# Varying a nanobody against nucleoid-associated protein CMO66_06940

The target was the bacterial nucleoid-associated protein CMO66_06940.

Target sequence: MASLNKLMKQAMRAQQQAEEVQAQLSERTVESTSGGGAVKVVAKCDGAIQSIKIDPEALNPDDAEMLEDMLLTAVNTAISQGQSIQREEMGKITSGLGLPGMGM

Starting nanobody, numbered sequentially: EVQLVESGGGLVQPGGSLTLSCAASGFTVSGKSMAWYRQAPGKKRELVAGIRTSGTPYNMDSVKGRFTISRDNAKNSVYLQMNSLRAEDTAVYYCARRGRRDSSGRYRTHWGQGTLVTVSS

In silico complex, binder last:
Amino acid sequence: MASLNKLMKQAMRAQQQAEEVQAQLSERTVESTSGGGAVKVVAKCDGAIQSIKIDPEALNPDDAEMLEDMLLTAVNTAISQGQSIQREEMGKITSGLGLPGMGM
Amino acid sequence: EVQLVESGGGLVQPGGSLTLSCAASGFTVSGKSMAWYRQAPGKKRELVAGIRTSGTPYNMDSVKGRFTISRDNAKNSVYLQMNSLRAEDTAVYYCARRGRRDSSGRYRTHWGQGTLVTVSS
Repeated sequence: MASLNKLMKQAMRAQQQAEEVQAQLSERTVESTSGGGAVKVVAKCDGAIQSIKIDPEALNPDDAEMLEDMLLTAVNTAISQGQSIQREEMGKITSGLGLPGMGM
Repeated sequence: EVQLVESGGGLVQPGGSLTLSCAASGFTVSGKSMAWYRQAPGKKRELVAGIRTSGTPYNMDSVKGRFTISRDNAKNSVYLQMNSLRAEDTAVYYCARRGRRDSSGRYRTHWGQGTLVTVSS
């Protein structure tokens, strides 16, 4: 009875911590650049893109294909970096739970 | 008739260097958007370095500080100097003339045949 009640309280605290971390991830950003700084992308760690900045020198129509490749690279890098932070931060919550079968 | 012919690929040890050449015919490389791409087995073709129409060179982050693209207008050629080579640089390298979408929404990109670079000890 007491150990089950203790486990439920620990699970509730972990759930609250996960919700707080998820909310903080939507405010945390990562930055990626490509093309020698021609493209800068800022992504939130929840997966949303916050901003894209393009150097005016890269806005020549005859460079459009390369600009598109630079954008694709920068966006995917920013999203991947944000996903890594999300996994790391959520991993801290699960590792701190202490819910193995060892007397919890 | 636009042609791009790559050369200079080969087998090299990690930490080594290679210079790739791209000879163009049928157009002048001066003032054109030119680039080097690579494709490793099982992966999509990716941009590694380029020169904008303005003449400004750039590198993608995967090769930053290790590769240098250059252009020799007198020889109508583009080069890729590759230093500090790693196993992950193993790929077929393609020279390309890039551009903008035409009225049908398609790019008029010309690709070379590719030159293989293998980085292995």

All structures were modeled, and every effect on binding is a prediction drawn from them rather than a measurement.

## Trial 1: G99N/Y107M

In the binder's CDR3 loop, the backbone of Gly99 hydrogen-bonded to target Ala64 and Glu65, while Tyr107 lay against both and hydrogen-bonded to target Glu68. With asparagine and methionine in their places, predicted affinity was lower, so the starting sequence remained the working design. No reliable binding pose emerged, perhaps because such a close backbone approach left little room for a side chain at 99.

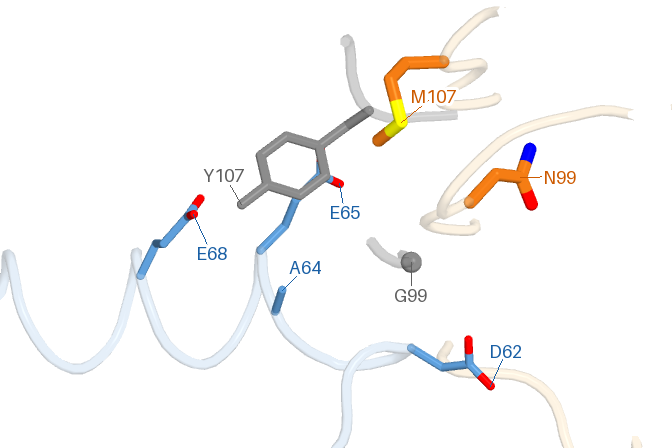
G99N/Y107M, with old side chains in gray, new ones in orange and target Asp62, Ala64, Glu65 and Glu68 in blue. Dashes in these pictures mark polar contacts in a single prediction; the text counts only contacts that most of the models share.

## Trial 2: S54G/Y107F

These mutations removed the hydroxyls of Ser54 in CDR2 and of Tyr107, which hydrogen-bonded to target Glu57 and Glu68, respectively. Predicted affinity was essentially unchanged, and neither was kept. Gly54 made no lasting contact, while Phe107 preserved the ring's packing. Both hydrogen bonds appeared dispensable.

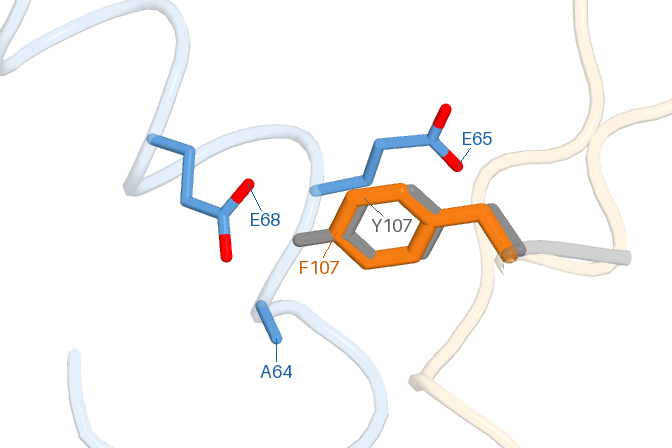
Y107F beside target Ala64, Glu65 and Glu68.

## Trial 3: A35E

Ala35 in CDR1, which only grazed target Met66, became glutamate. The variant had lower predicted affinity and was dropped. It could not be placed reliably on the target, plausibly because a larger, charged group suited neither the nonpolar methionine nor the acidic surface around it.

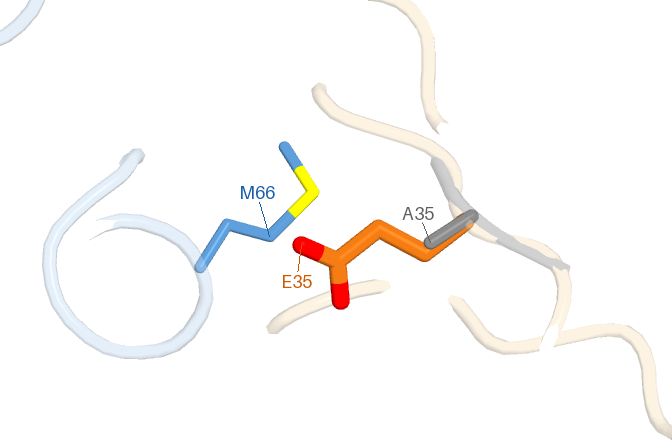
A35E laid onto the earlier pose, near target Met66.

## Trial 4: S54H/G99H

Histidine replaced both Ser54, the partner of target Glu57, and Gly99, which bonded to the target backbone at Ala64 and Glu65. Predicted affinity was lower, and the working design stood. The model gave no dependable complex. Crowding at 99 was a likely cause, although His54 could also have contributed.

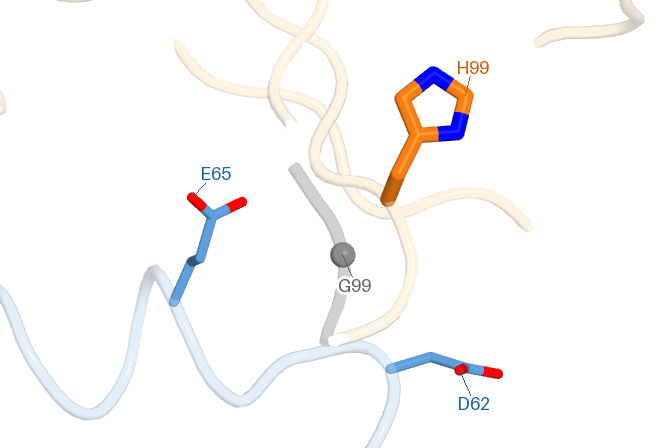
G99H laid onto the earlier pose, with target Asp62 and Glu65.

## Trial 5: T56Y/G99M

Thr56 in CDR2, hydrogen-bonded to target Glu57, became tyrosine, and Gly99, against target Ala64 and Glu65, became methionine. The pair lowered predicted affinity and was discarded. Its binding pose was uncertain. Even a flexible side chain may have been too much at 99, though its effect was not separated from that of Tyr56.

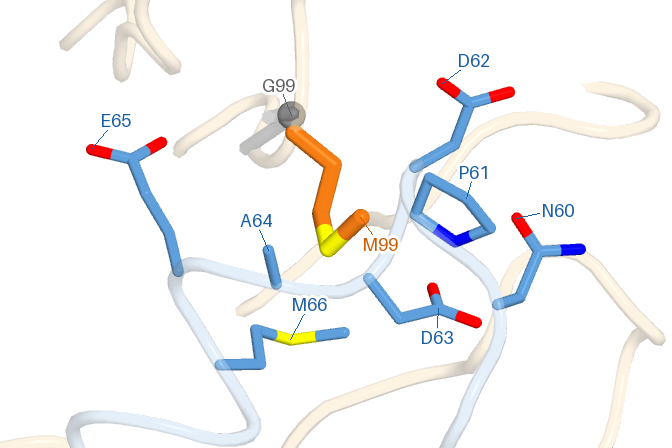
G99M laid onto the earlier pose, along target Asn60 through Met66.

## Trial 6: R98K/Y107N

Arg98 in CDR3 rested on target Glu65 and Met66 and formed salt bridges to Glu65 and Asp69, while Tyr107 covered target Ala64, Glu65 and Glu68. Substituting lysine and asparagine left predicted affinity about level, and neither was adopted. Lys98 retained the packing and the Asp69 bridge, whereas Asn107 touched only Glu65. An aromatic ring at 107 thus seemed unnecessary here.

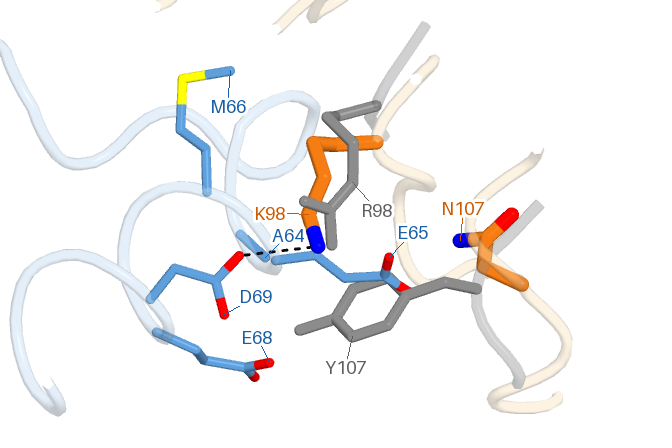
R98K/Y107N with target Ala64, Glu65, Met66, Glu68 and Asp69.

## Trial 7: T53N/R101E

Thr53 in CDR2 hydrogen-bonded to target Asn60 and Asp63 and leaned on Asp62, and Arg101 in CDR3 paired with target Glu68. When they became asparagine and glutamate, predicted affinity was lower, and the variant was set aside. No convincing pose was found. Disrupted hydrogen bonds at 53, repulsion between Glu101 and target Glu68, or both could have been responsible.

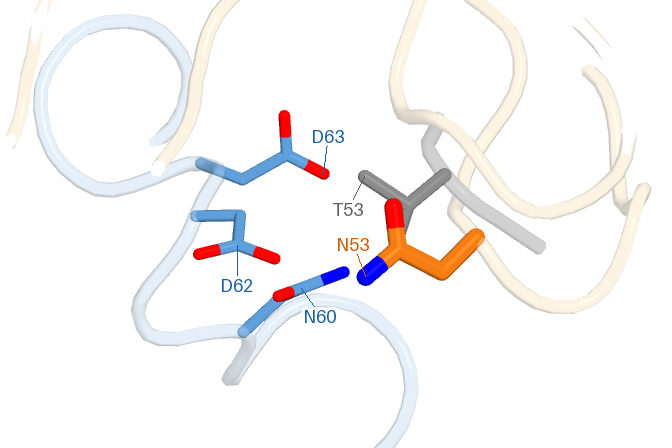
T53N among target Asn60, Asp62 and Asp63.

## Trial 8: R52A

Arg52 in CDR2, which hydrogen-bonded to the backbone of target Gly35 and lay against Asp63, was shortened to alanine. Predicted affinity was much higher, and this variant became the working design.

Ala52 only brushed target Asp63 and Met66, but binder Tyr58 gained packing against target Ala38, and binder Asn59 formed a backbone hydrogen bond with Gly35. Meanwhile, Arg98 lost contact with target Met66, and Tyr107 with target Ala64. Removing the bulky arginine probably let CDR2 settle against the target's Gly35 loop. A side chain can make contacts and still obstruct a better fit.

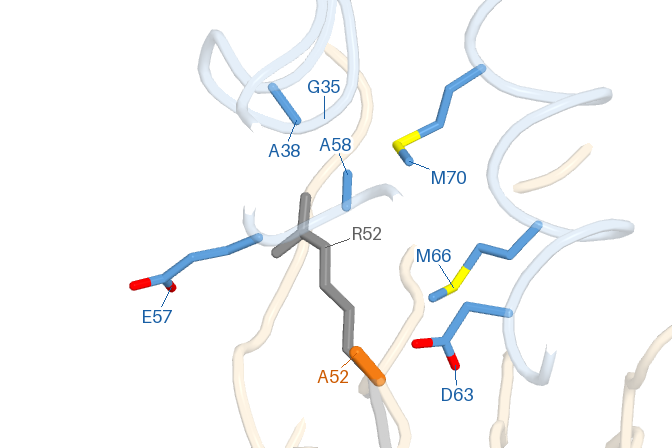
R52A with target Gly35, Ala38, Asp63, Met66 and nearby residues.

## Trial 9: T56I

Thr56, by now only skimming target Glu57, became isoleucine, which is also branched but lacks a hydroxyl. Predicted affinity hardly moved, so threonine stayed. Ile56 packed against Glu57, but nonpolar contact with a charged residue apparently added little.

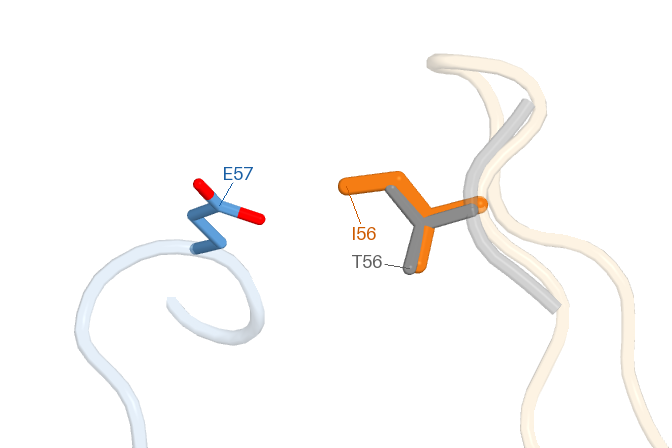
T56I next to target Glu57.

## Trial 10: G99I/Y107H

Isoleucine replaced Gly99, still bonded to the backbone of target Ala64 and Glu65, and histidine replaced Tyr107, which contacted target Glu65 and Glu68. Predicted affinity was far lower, and both were rejected.

Ile99 lost the backbone hydrogen bonds and scarcely reached Glu65, although His107 hydrogen-bonded to that residue. Contacts shifted elsewhere too: binder Thr53 lost its bond to target Asn60, while binder Asp61 and Lys64 met target Thr33 and Gly36. The branched side chain may have pried CDR3 from the helix, though His107 was not tested alone.

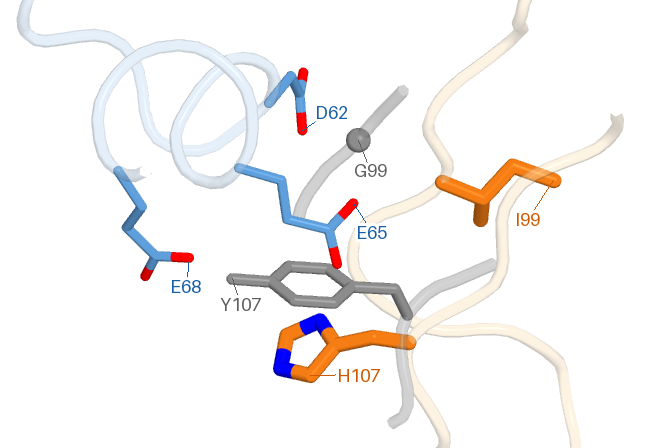
G99I/Y107H with target Asp62, Glu65 and Glu68.

## Trial 11: N59P/R98L

Asn59 in CDR2, whose backbone bonded to target Gly35 and Gly36, became proline. Arg98, salt-bridged to target Glu65 and Asp69, became leucine. Together they gave much higher predicted affinity and joined R52A in the working design.

Pro59 kept the backbone bonds, and Leu98 packed against Glu65 and Met66 without the salt bridges. Binder Lys64 reached target Gly36 and Tyr107 gained contacts with target Ala64 and the Glu65 backbone, although Tyr58 left Met66. Proline may have stiffened a useful conformation while leucine supplied a nonpolar partner for methionine, but their shares could not be separated.

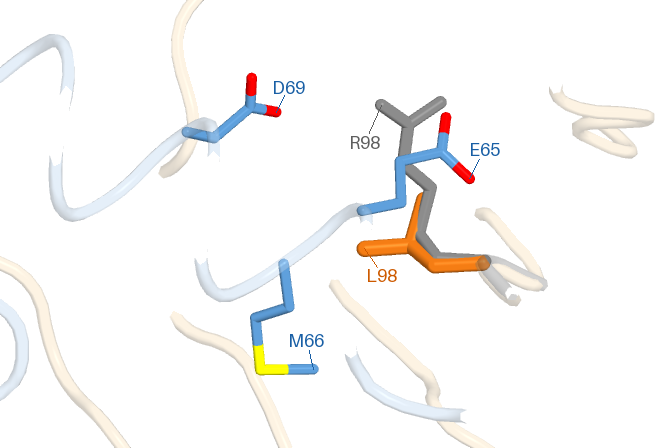
R98L facing target Glu65, Met66 and Asp69.

## Trial 12: L98A

Leu98, lying against target Glu65 and Met66, was trimmed to alanine. This lowered predicted affinity, so leucine was retained. Ala98 still touched Glu65 but fell short of Met66, suggesting that hydrophobic contact with the methionine mattered.

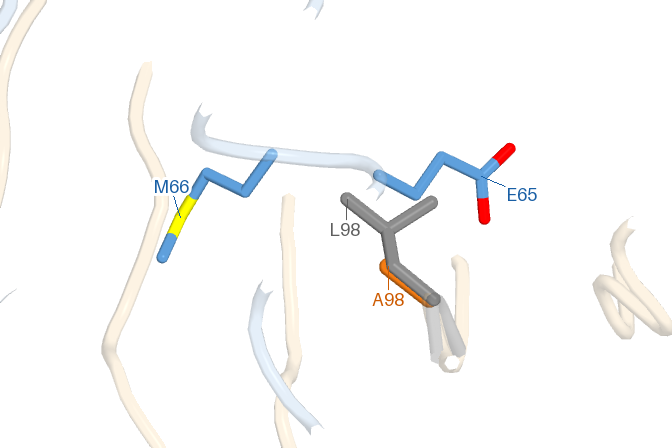
L98A beside target Glu65 and Met66.

## Trial 13: Y58N

Tyr58 in CDR2, nestled among target Gly35, Ala38, Ala58 and Met70, became asparagine. Predicted affinity was comparable, and the working design kept tyrosine. Asn58 touched target Gly35, Met66 and Met70 and hydrogen-bonded to the Gly35 backbone, which may have offset the loss of the ring.

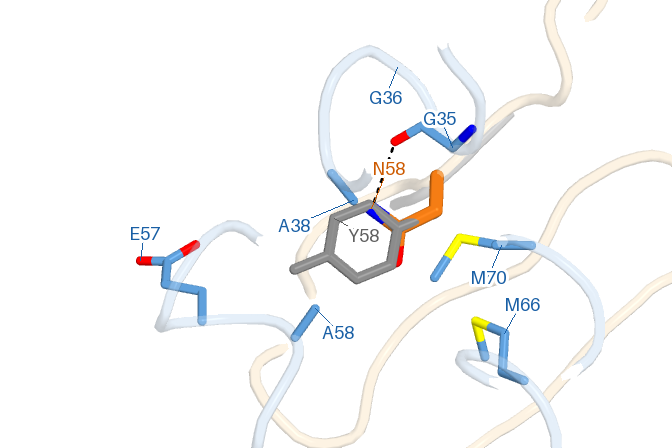
Y58N amid target residues including Gly35, Ala38, Ala58, Met66 and Met70.

## Trial 14: S33M/R101N

Methionine replaced Ser33 in CDR1, which hydrogen-bonded to target Asp63, and asparagine replaced Arg101, the salt-bridge partner of target Glu68. The result was much lower predicted affinity, and neither was carried forward. No trustworthy pose remained. Methionine could not supply serine's hydroxyl, nor asparagine arginine's charge, and either loss might have mattered.

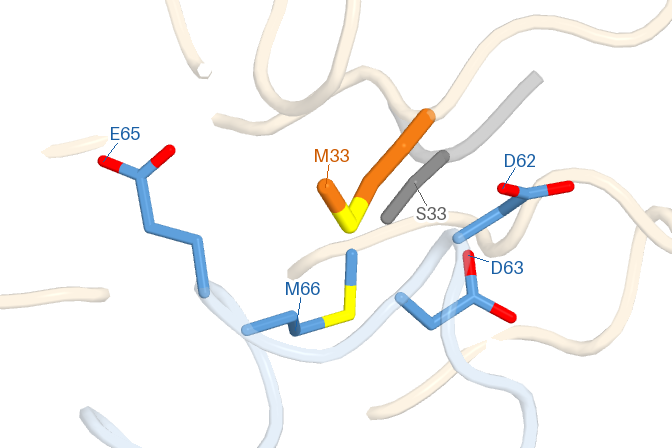
S33M near target Asp62, Asp63, Glu65 and Met66.

## Trial 15: L98Y/Y107H

Leu98, against target Glu65 and Met66, became tyrosine, and Tyr107, spanning target Ala64, Glu65 and Glu68, became histidine. Predicted affinity came out lower, leaving the working design as it was. Tyr98 kept leucine's partners, but His107 had no stable contact, Ser33 lost target Asp63, and Gly99 lost its bond to the Glu65 backbone. The larger ring at 98 may have displaced its neighbors, though His107 could have shared the blame.

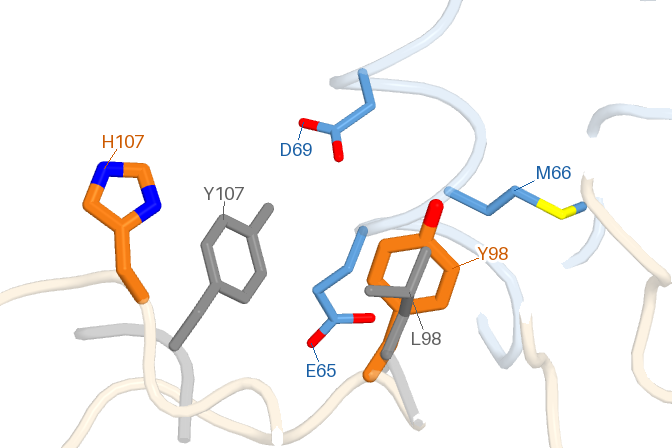
L98Y/Y107H with target Glu65, Met66 and Asp69, the old binder laid onto the new pose.

## Trial 16: Y58V/L98D

Valine replaced Tyr58, which contacted target Gly35, Ala38, Ala58 and Met70, and aspartate replaced Leu98 beside target Glu65 and Met66. Predicted affinity was sharply lower, and the pair was dropped. The complex could not be modeled with confidence. Asp98 probably sacrificed nonpolar packing while bringing negative charge near target Glu65 and Asp69, and Val58 may have added to the cost.

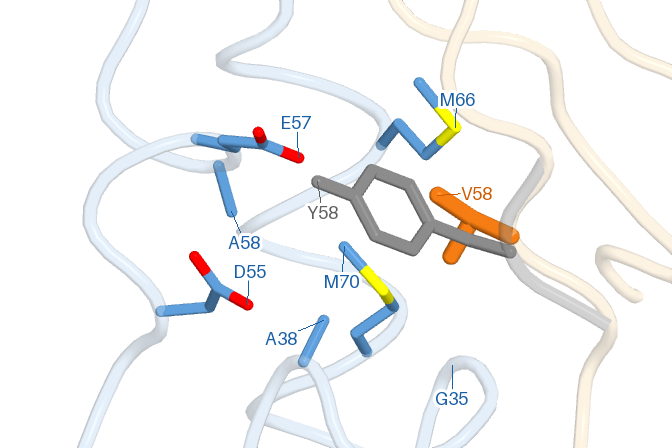
Y58V with target Gly35, Ala38, Ala58, Met70 and their neighbors.

## Trial 17: Y107R

Tyr107, which lay across target Ala64, Glu65 and Glu68 and hydrogen-bonded to the latter two, became arginine. There was no appreciable change in predicted affinity, and tyrosine stayed. Arg107 touched Glu65 and formed a salt bridge to target Asp69, and the backbone of binder Arg108 bonded to Glu65. These gains may have balanced the losses, which included the packing of binder Arg100 and Thr109 against target Asp62 and Glu65.

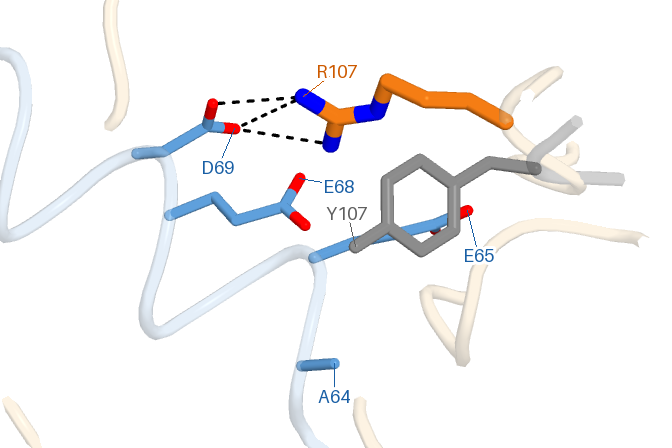
Y107R alongside target Ala64, Glu65, Glu68 and Asp69.

## Trial 18: P59L/R100Y

Pro59, backbone-bonded to target Gly35 and Gly36, became leucine. Arg100 in CDR3, which rested on target Pro61 and formed a salt bridge to Asp62, became tyrosine. The variant was lower in predicted affinity and was not kept. Leu59 bonded only to Gly36, Tyr100 found no steady partner, and binder Arg101 lost its bridge to target Glu68. Added flexibility at 59 and lost charge at 100 were both plausible causes.

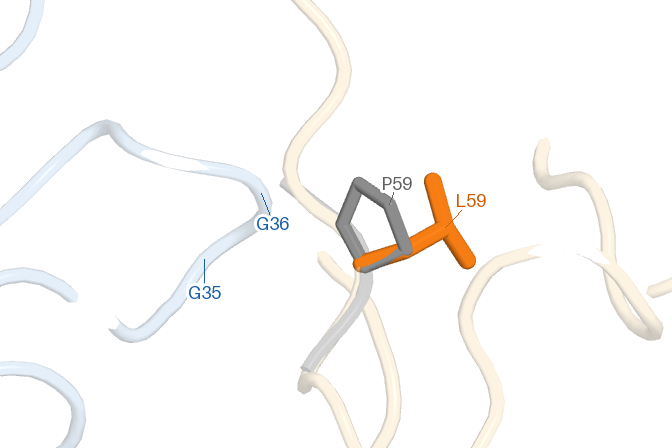
P59L beside target Gly35 and Gly36.

## What the target wants from a binder

The best design carried R52A/N59P/R98L. Its predicted affinity was much higher than that of the starting nanobody, and its interface was modeled with confidence.

Final sequence: EVQLVESGGGLVQPGGSLTLSCAASGFTVSGKSMAWYRQAPGKKRELVAGIATSGTPYPMDSVKGRFTISRDNAKNSVYLQMNSLRAEDTAVYYCARLGRRDSSGRYRTHWGQGTLVTVSS

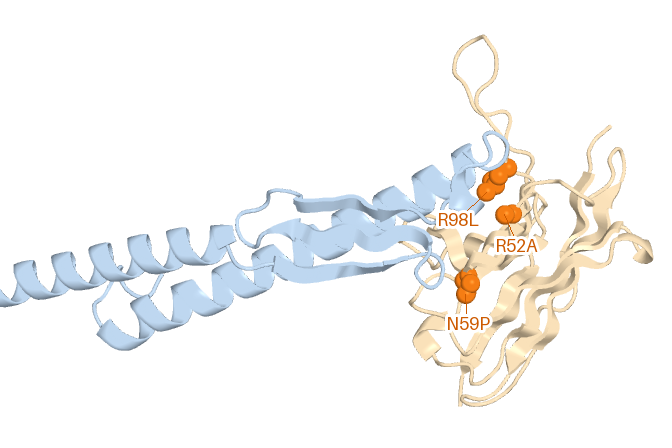
The final complex, with the target in pale blue, the binder in pale orange and side chains that differ from the start as orange spheres.

The predictions favor a binder that fits closely against the target's acidic stretch from Asn60 to Asp69. On the binder, small hydroxyl side chains at 33 and 53 engage target Asp63, framework Tyr37 bonds to target Asp69, and arginines at 100 and 101 pair with target Asp62 and Glu68. Glycine at 99 lets the backbones meet. Every variant that replaced it fared worse, although each carried a second mutation. The evidence for 33, 53, 100 and 101 likewise comes from paired mutations, and Tyr37 was never varied.

Charge alone does not appear to be enough. Around target Met66, the predictions favor alanine at binder positions 35 and 52 and a medium-sized nonpolar residue, leucine, at 98. Binder Tyr58, Pro59 and Met60 extend the interface over the target's Gly35 loop and Met70. Binder positions 54, 56, 58 and 107 tolerated some substitutions without a predicted gain.

The modeled results argue against arginine at 52, any side chain at 99, acidic residues at 35, 98 or 101, and giving up the polar contacts at 33, 53, 100 and 101.